A tryptophan on a loop was the most distinctive residue of this site on the target, an anti-sigma factor antagonist from Chloroflexota. The binder was a 68-residue minibinder that met it with two helices. All structures and outcomes here were computed, and none has been confirmed by experiment.

Target sequence: MKIEVETIQAPVTISVISLIGELDASNYLTLVEKAADLYQLGTRNLLIDLSQVPFMASSGLVAFHRVALIMREESPAESEDQWNPMRAIAHEVQSESGQDRHCKLLNPQSRVAQTLQVTGFDKILAIYFDREEALASFS

Starting binder: SSSESSEDGFKLAKKFLKQFREYLERQAEKNADEDDDDEDEEEEVKEIIKEQVEDMAEFLIVELKRRQ

That tryptophan, the target's W83, lay against L12 and F16 of the binder's first helix and L64 and R67 of its second. Further along the first helix, F20 met the target's M86, and Y23 and L24 met its T119. On the second, I48 rested on the target's T115 and V118, E51 formed a salt bridge with its R111, and Q52 hydrogen-bonded to its S58. Every mutation below was made in the binder, on the current lead, which at first was this starting design.

The binder with Q19L, E47K and I49F was predicted to underperform the current lead. Q19 had made no steady contact, while E47 had only grazed the target's R111 and I49 its V118. The variant could not be placed on the target with confidence, so its contacts offered no explanation. A lysine near R111 might have been repelled, but that was only conjecture.

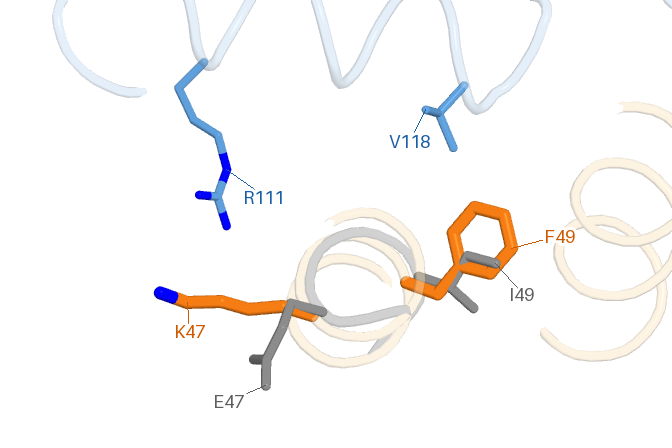
I49F and E47K near the target's R111 and V118, with old side chains in gray, new ones in orange and target residues in blue. Here and below, any dashes link polar atoms that lie close in one sampled model; the text goes by what most predictions agree on, which may be fewer bonds.

On the prediction for L12V, F16V and E63D, binding would have been about the same. V12 fell out of reach of the target's W83, and V16 kept W83 but gave up the target's E80 and N84. Position 63 remained peripheral. Large hydrophobic side chains at 12 and 16 therefore seemed dispensable.

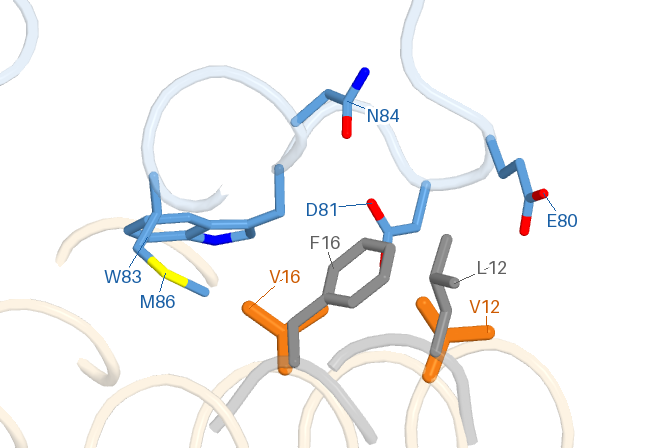
F16V and L12V beside the target's E80, W83 and N84.

For F16N with E63L, the predicted outcome was a gain in affinity. Where phenylalanine had simply packed, N16 hydrogen-bonded to the target's N84 and the backbone of its W83. The binder's Q19 also bonded to N84, and its F59 reached the target's A25. L63, like the glutamate before it, made only glancing contact. Polar partners plausibly suited this loop, although neither mutation was isolated. The variant became the current lead.

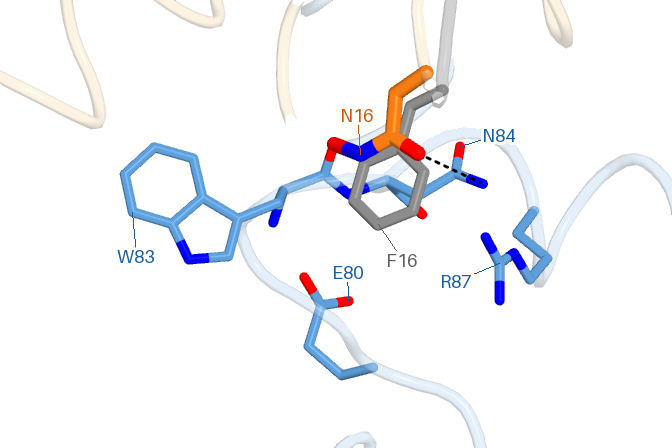
F16N among the target's E80, W83, N84 and R87.

L12F with D55I came out as probably far looser than the current lead. L12 had rested on the target's W83, and D55 on its A57 and S58, but the variant yielded no reliable binding position. A branched, nonpolar isoleucine may have fitted poorly beside that serine, though the two mutations could not be separated.

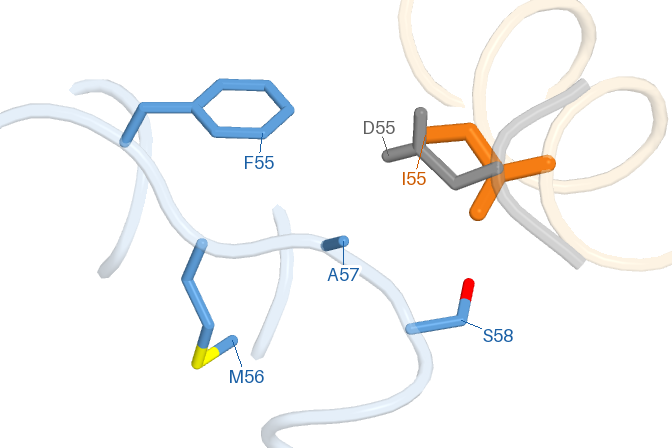
D55I next to the target's F55, M56, A57 and S58.

Modelled binding by the Q27R and M56F variant surpassed that of the current lead. Q27 had by then been only skimming the target, whereas R27 hydrogen-bonded to the backbone of the target's Q117 and V118 and lay against T119 and G120. Arginine is long and rich in hydrogen-bond donors, which suits backbone carbonyls exposed at the end of a helix. F56 kept the methionine's contacts with the target's nonpolar P85 and M86, but not S58. Either mutation could have helped, and both were carried forward.

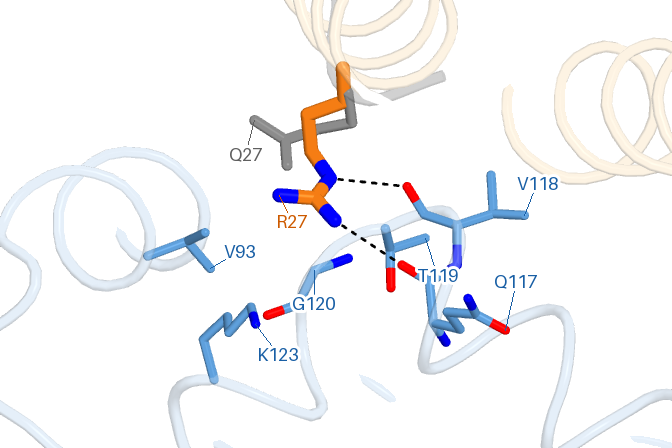
Q27R beside the target's Q117, V118, T119, G120 and K123.

The binder with R27H and L64I was expected to bind less well than the current lead. H27 lay against the target's G120 and K123 without the arginine's backbone hydrogen bonds, probably because it was too short. I64 lost a faint contact with the target's W83. The missing hydrogen bonds were the likelier cause.

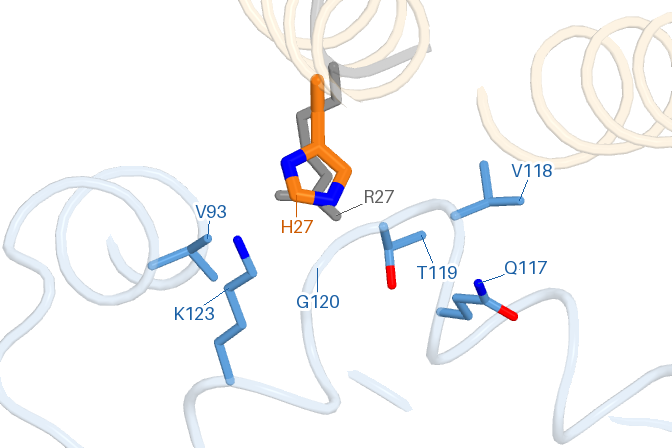
R27H near the target's Q117, V118, G120 and K123.

According to the prediction, L60F, L64F and R67K would have weakened binding. Both phenylalanines settled on the target's W83, which the leucines had only brushed, and F60 also reached N84. However, K67 lost the arginine's contact with W83, and the binder's N16 and Q19 each lost a hydrogen bond to that loop. The added bulk may have displaced these partners.

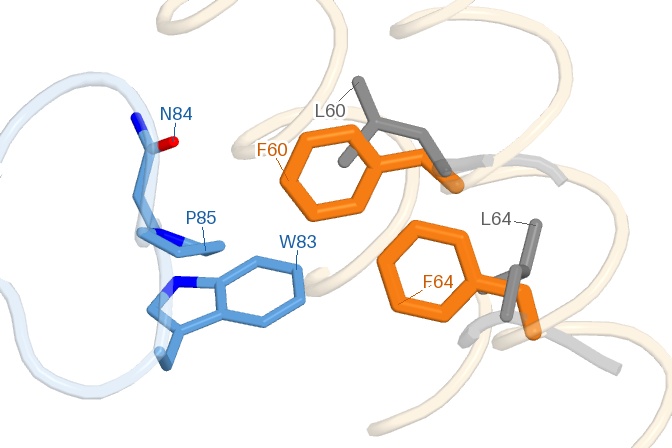
L60F and L64F around the target's W83, N84 and P85.

For L12W alone, the predicted outcome was no real change in affinity. The tryptophan sat on the target's W83 as the leucine had, while the binder's N16 lost its backbone hydrogen bond to W83 and its F56 left the target's P85. Since so large a ring was tolerated, D55I became the stronger suspect in the earlier pairing with L12F.

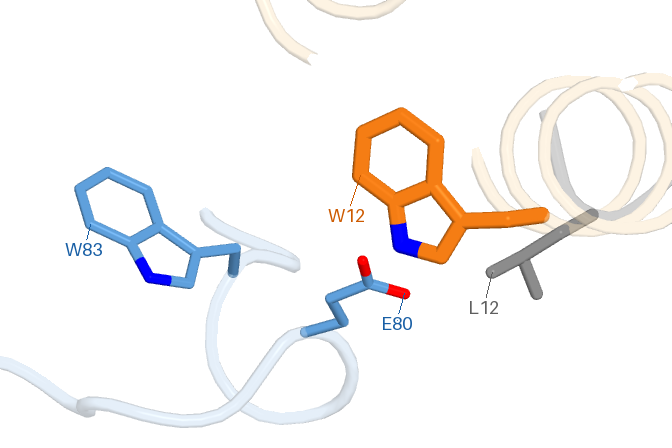
L12W with the target's E80 and W83.

D55S emerged as probably tighter than the current lead. The aspartate had merely rested against the target's A57 and S58. The serine kept A57 and hydrogen-bonded to both the side chain and the backbone of S58. Nearby, the binder's Q52 gained hydrogen bonds to the backbone of the target's M56 and S58, and its E51 reached the target's F55. A small, uncharged hydroxyl seemed to let the helix seat more closely. This gain belonged to a single mutation, which joined the current lead.

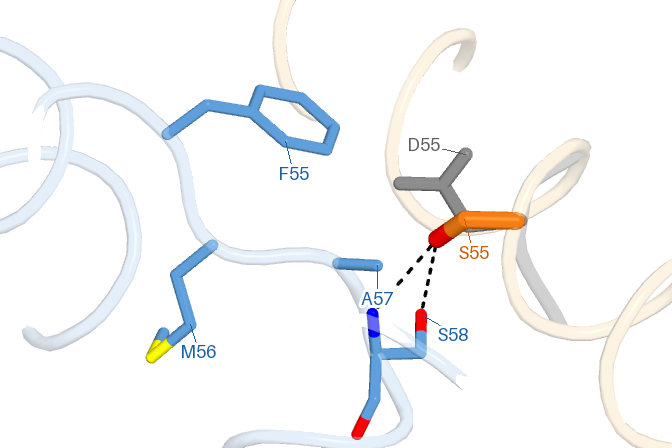
D55S against the target's F55, M56, A57 and S58.

Computed binding by the L12R and L64R variant resembled that of the current lead. Both leucines had only grazed the target's W83, and neither arginine found a steady partner. The binder's L63 picked up the target's P85, while its Q52 lost a hydrogen bond to S58. Positions 12 and 64 appeared peripheral enough to accept a charge.

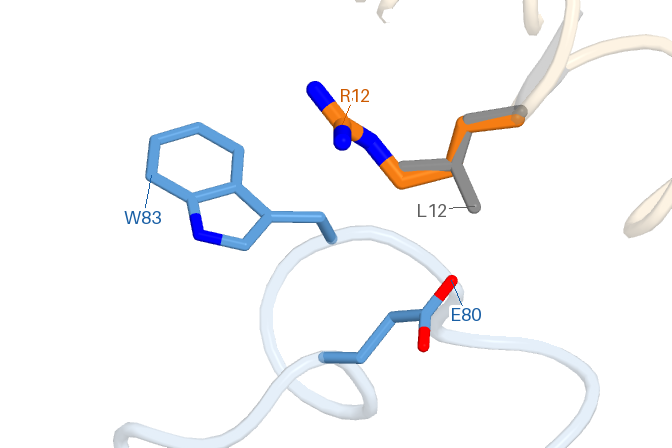
L12R near the target's E80 and W83.

The binder with L12M, E44Q and E51D was predicted to match the current lead. M12 lay more fully on the target's W83, and Q44 preserved the hydrogen bond to its Q114, which evidently needed no charge. The shorter D51 kept the salt bridge with the target's R111 but no longer reached its F55.

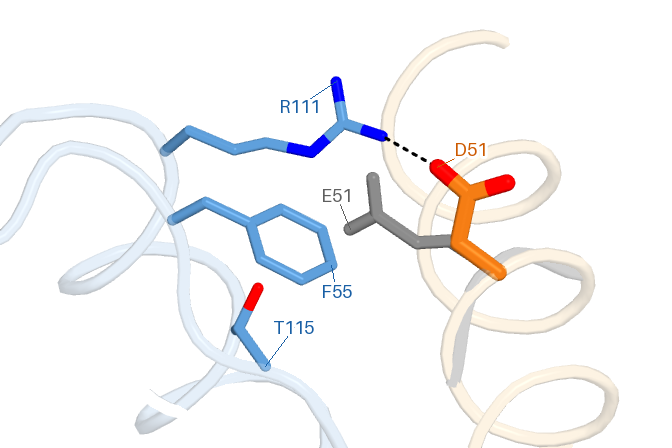
E51D beside the target's F55, R111 and T115.

On this prediction, N16A, Q19E and N31L would have made binding stronger. A16 surrendered the asparagine's hydrogen bonds but still touched the target's N84, and the binder's A13 came against W83. E19 kept the glutamine's bond to N84 and added a salt bridge with the target's R87. L31 covered the target's V118, where N31 had made no steady contact. Charge pairing and added nonpolar contact were both plausible contributors, and the hydrogen bonds of N16 had proved expendable in this combination. All three mutations were carried forward.

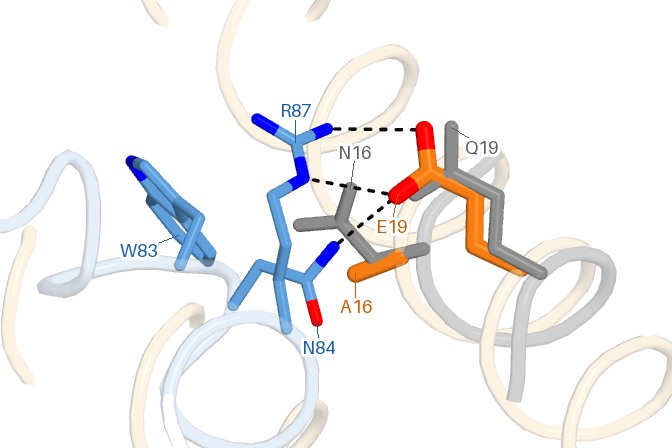
N16A and Q19E with the target's W83, N84 and R87.

For D35Y, K46R and F59Y, the predicted affinity was essentially unchanged. Y35 just reached the target's Q117, and position 46 stayed clear of the interface. Y59 kept the phenylalanine's contacts with the target's Y28 and P85 and added V62, suggesting that the shared aromatic ring did the work.

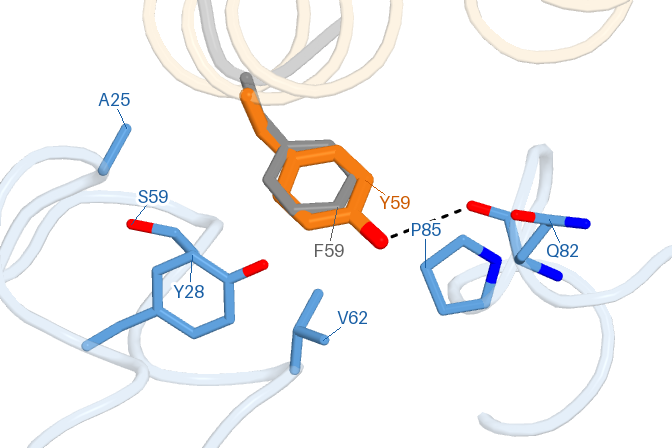
F59Y among the target's Y28, V62 and P85.

E43A with V45K was probably indistinguishable from the current lead in binding. Position 43 had no steady partner in either form. K45 lay on the target's V118 as the valine had, presumably through the nonpolar stem of its side chain.

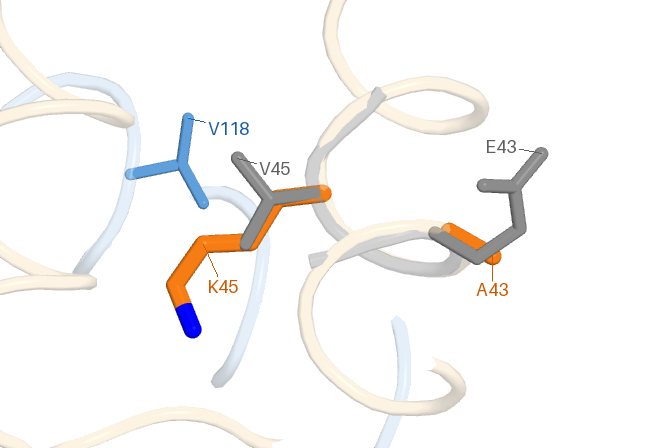
V45K and E43A, shown with the target's V118.

Predicted binding by the R26P and E51D variant trailed that of the current lead. P26 lost the arginine's light touch on the target's Q94, and D51 again kept the target's R111 while losing its F55. Because E51D had been tolerated in an earlier combination, suspicion fell on the proline, which cannot donate a backbone hydrogen bond and tends to disrupt a helix.

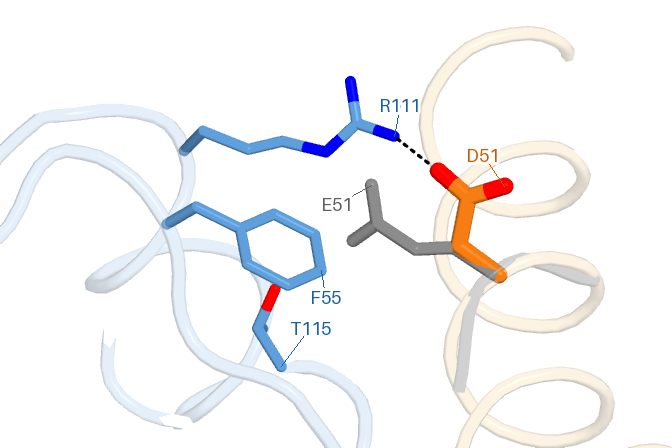
E51D with the target's F55, R111 and T115.

The binder with F59Y alone was modelled as equal to the current lead. The ring stayed on the target's Y28 and P85, the tyrosine hydrogen-bonded to the backbone of its Q82, and the binder's E47 paired with the target's R111. These additions brought no evident benefit, perhaps because water competes well for exposed polar groups.

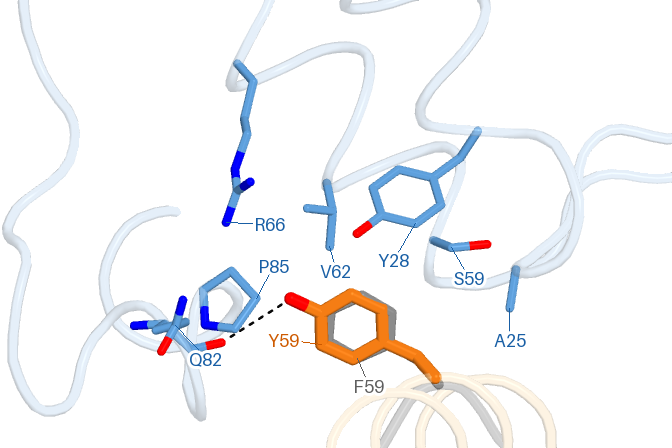
F59Y near the target's Y28, Q82 and P85.

By the same kind of prediction, G9Q would have made binding no different. The glutamine rested on the target's W83, which the glycine had scarcely touched. Once again, extra contact with that tryptophan earned nothing.

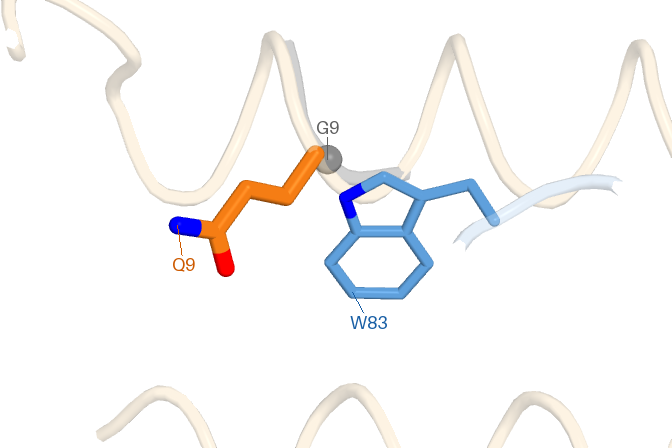
G9Q beside the target's W83.

The best design overall was the one completed by N16A, Q19E and N31L. Relative to the start, it carried F16A, Q19E, Q27R, N31L, D55S, M56F and E63L. It was predicted to bind far better, with a confidently modelled interface.

Final binder: SSSESSEDGFKLAKKALKEFREYLERRAEKLADEDDDDEDEEEEVKEIIKEQVESFAEFLIVLLKRRQ

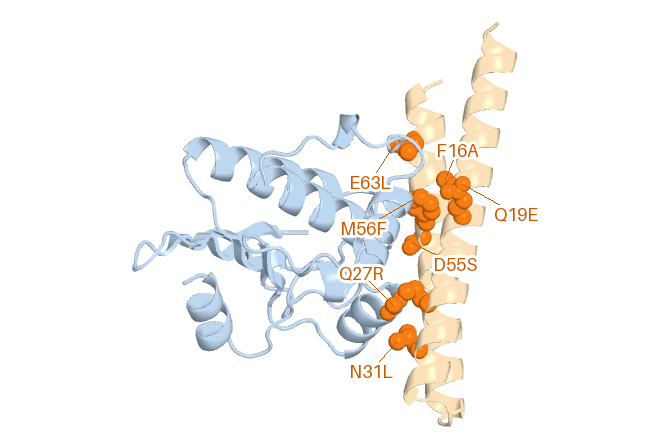
The whole final complex, with the target in pale blue, the binder in pale orange and side chains that differ from the start as orange spheres.

The predictions favored a small hydroxyl at binder position 55, working with Q52 to hydrogen-bond around the target's S58. Among mutations tested only in groups, they favored arginine at 27 for the backbone of the target's Q117 and V118, leucine at 31 over V118, a small residue at 16, and glutamate at 19 for the target's N84 and R87. Aromatic rings at 56 and 59 suited the surface formed by the target's Y28, P85 and M86. The binder's F20, Y23, L24 and I48 supplied further packing but were never varied, and either acid at 51 held the target's R111.

The predictions argued against isoleucine at 55, histidine at 27, proline at 26 and paired phenylalanines at 60 and 64, though each was tried alongside other mutations. Prominent as the target's W83 was, more bulk around it never improved predicted binding. The models favored well-matched polar partners around a nonpolar core.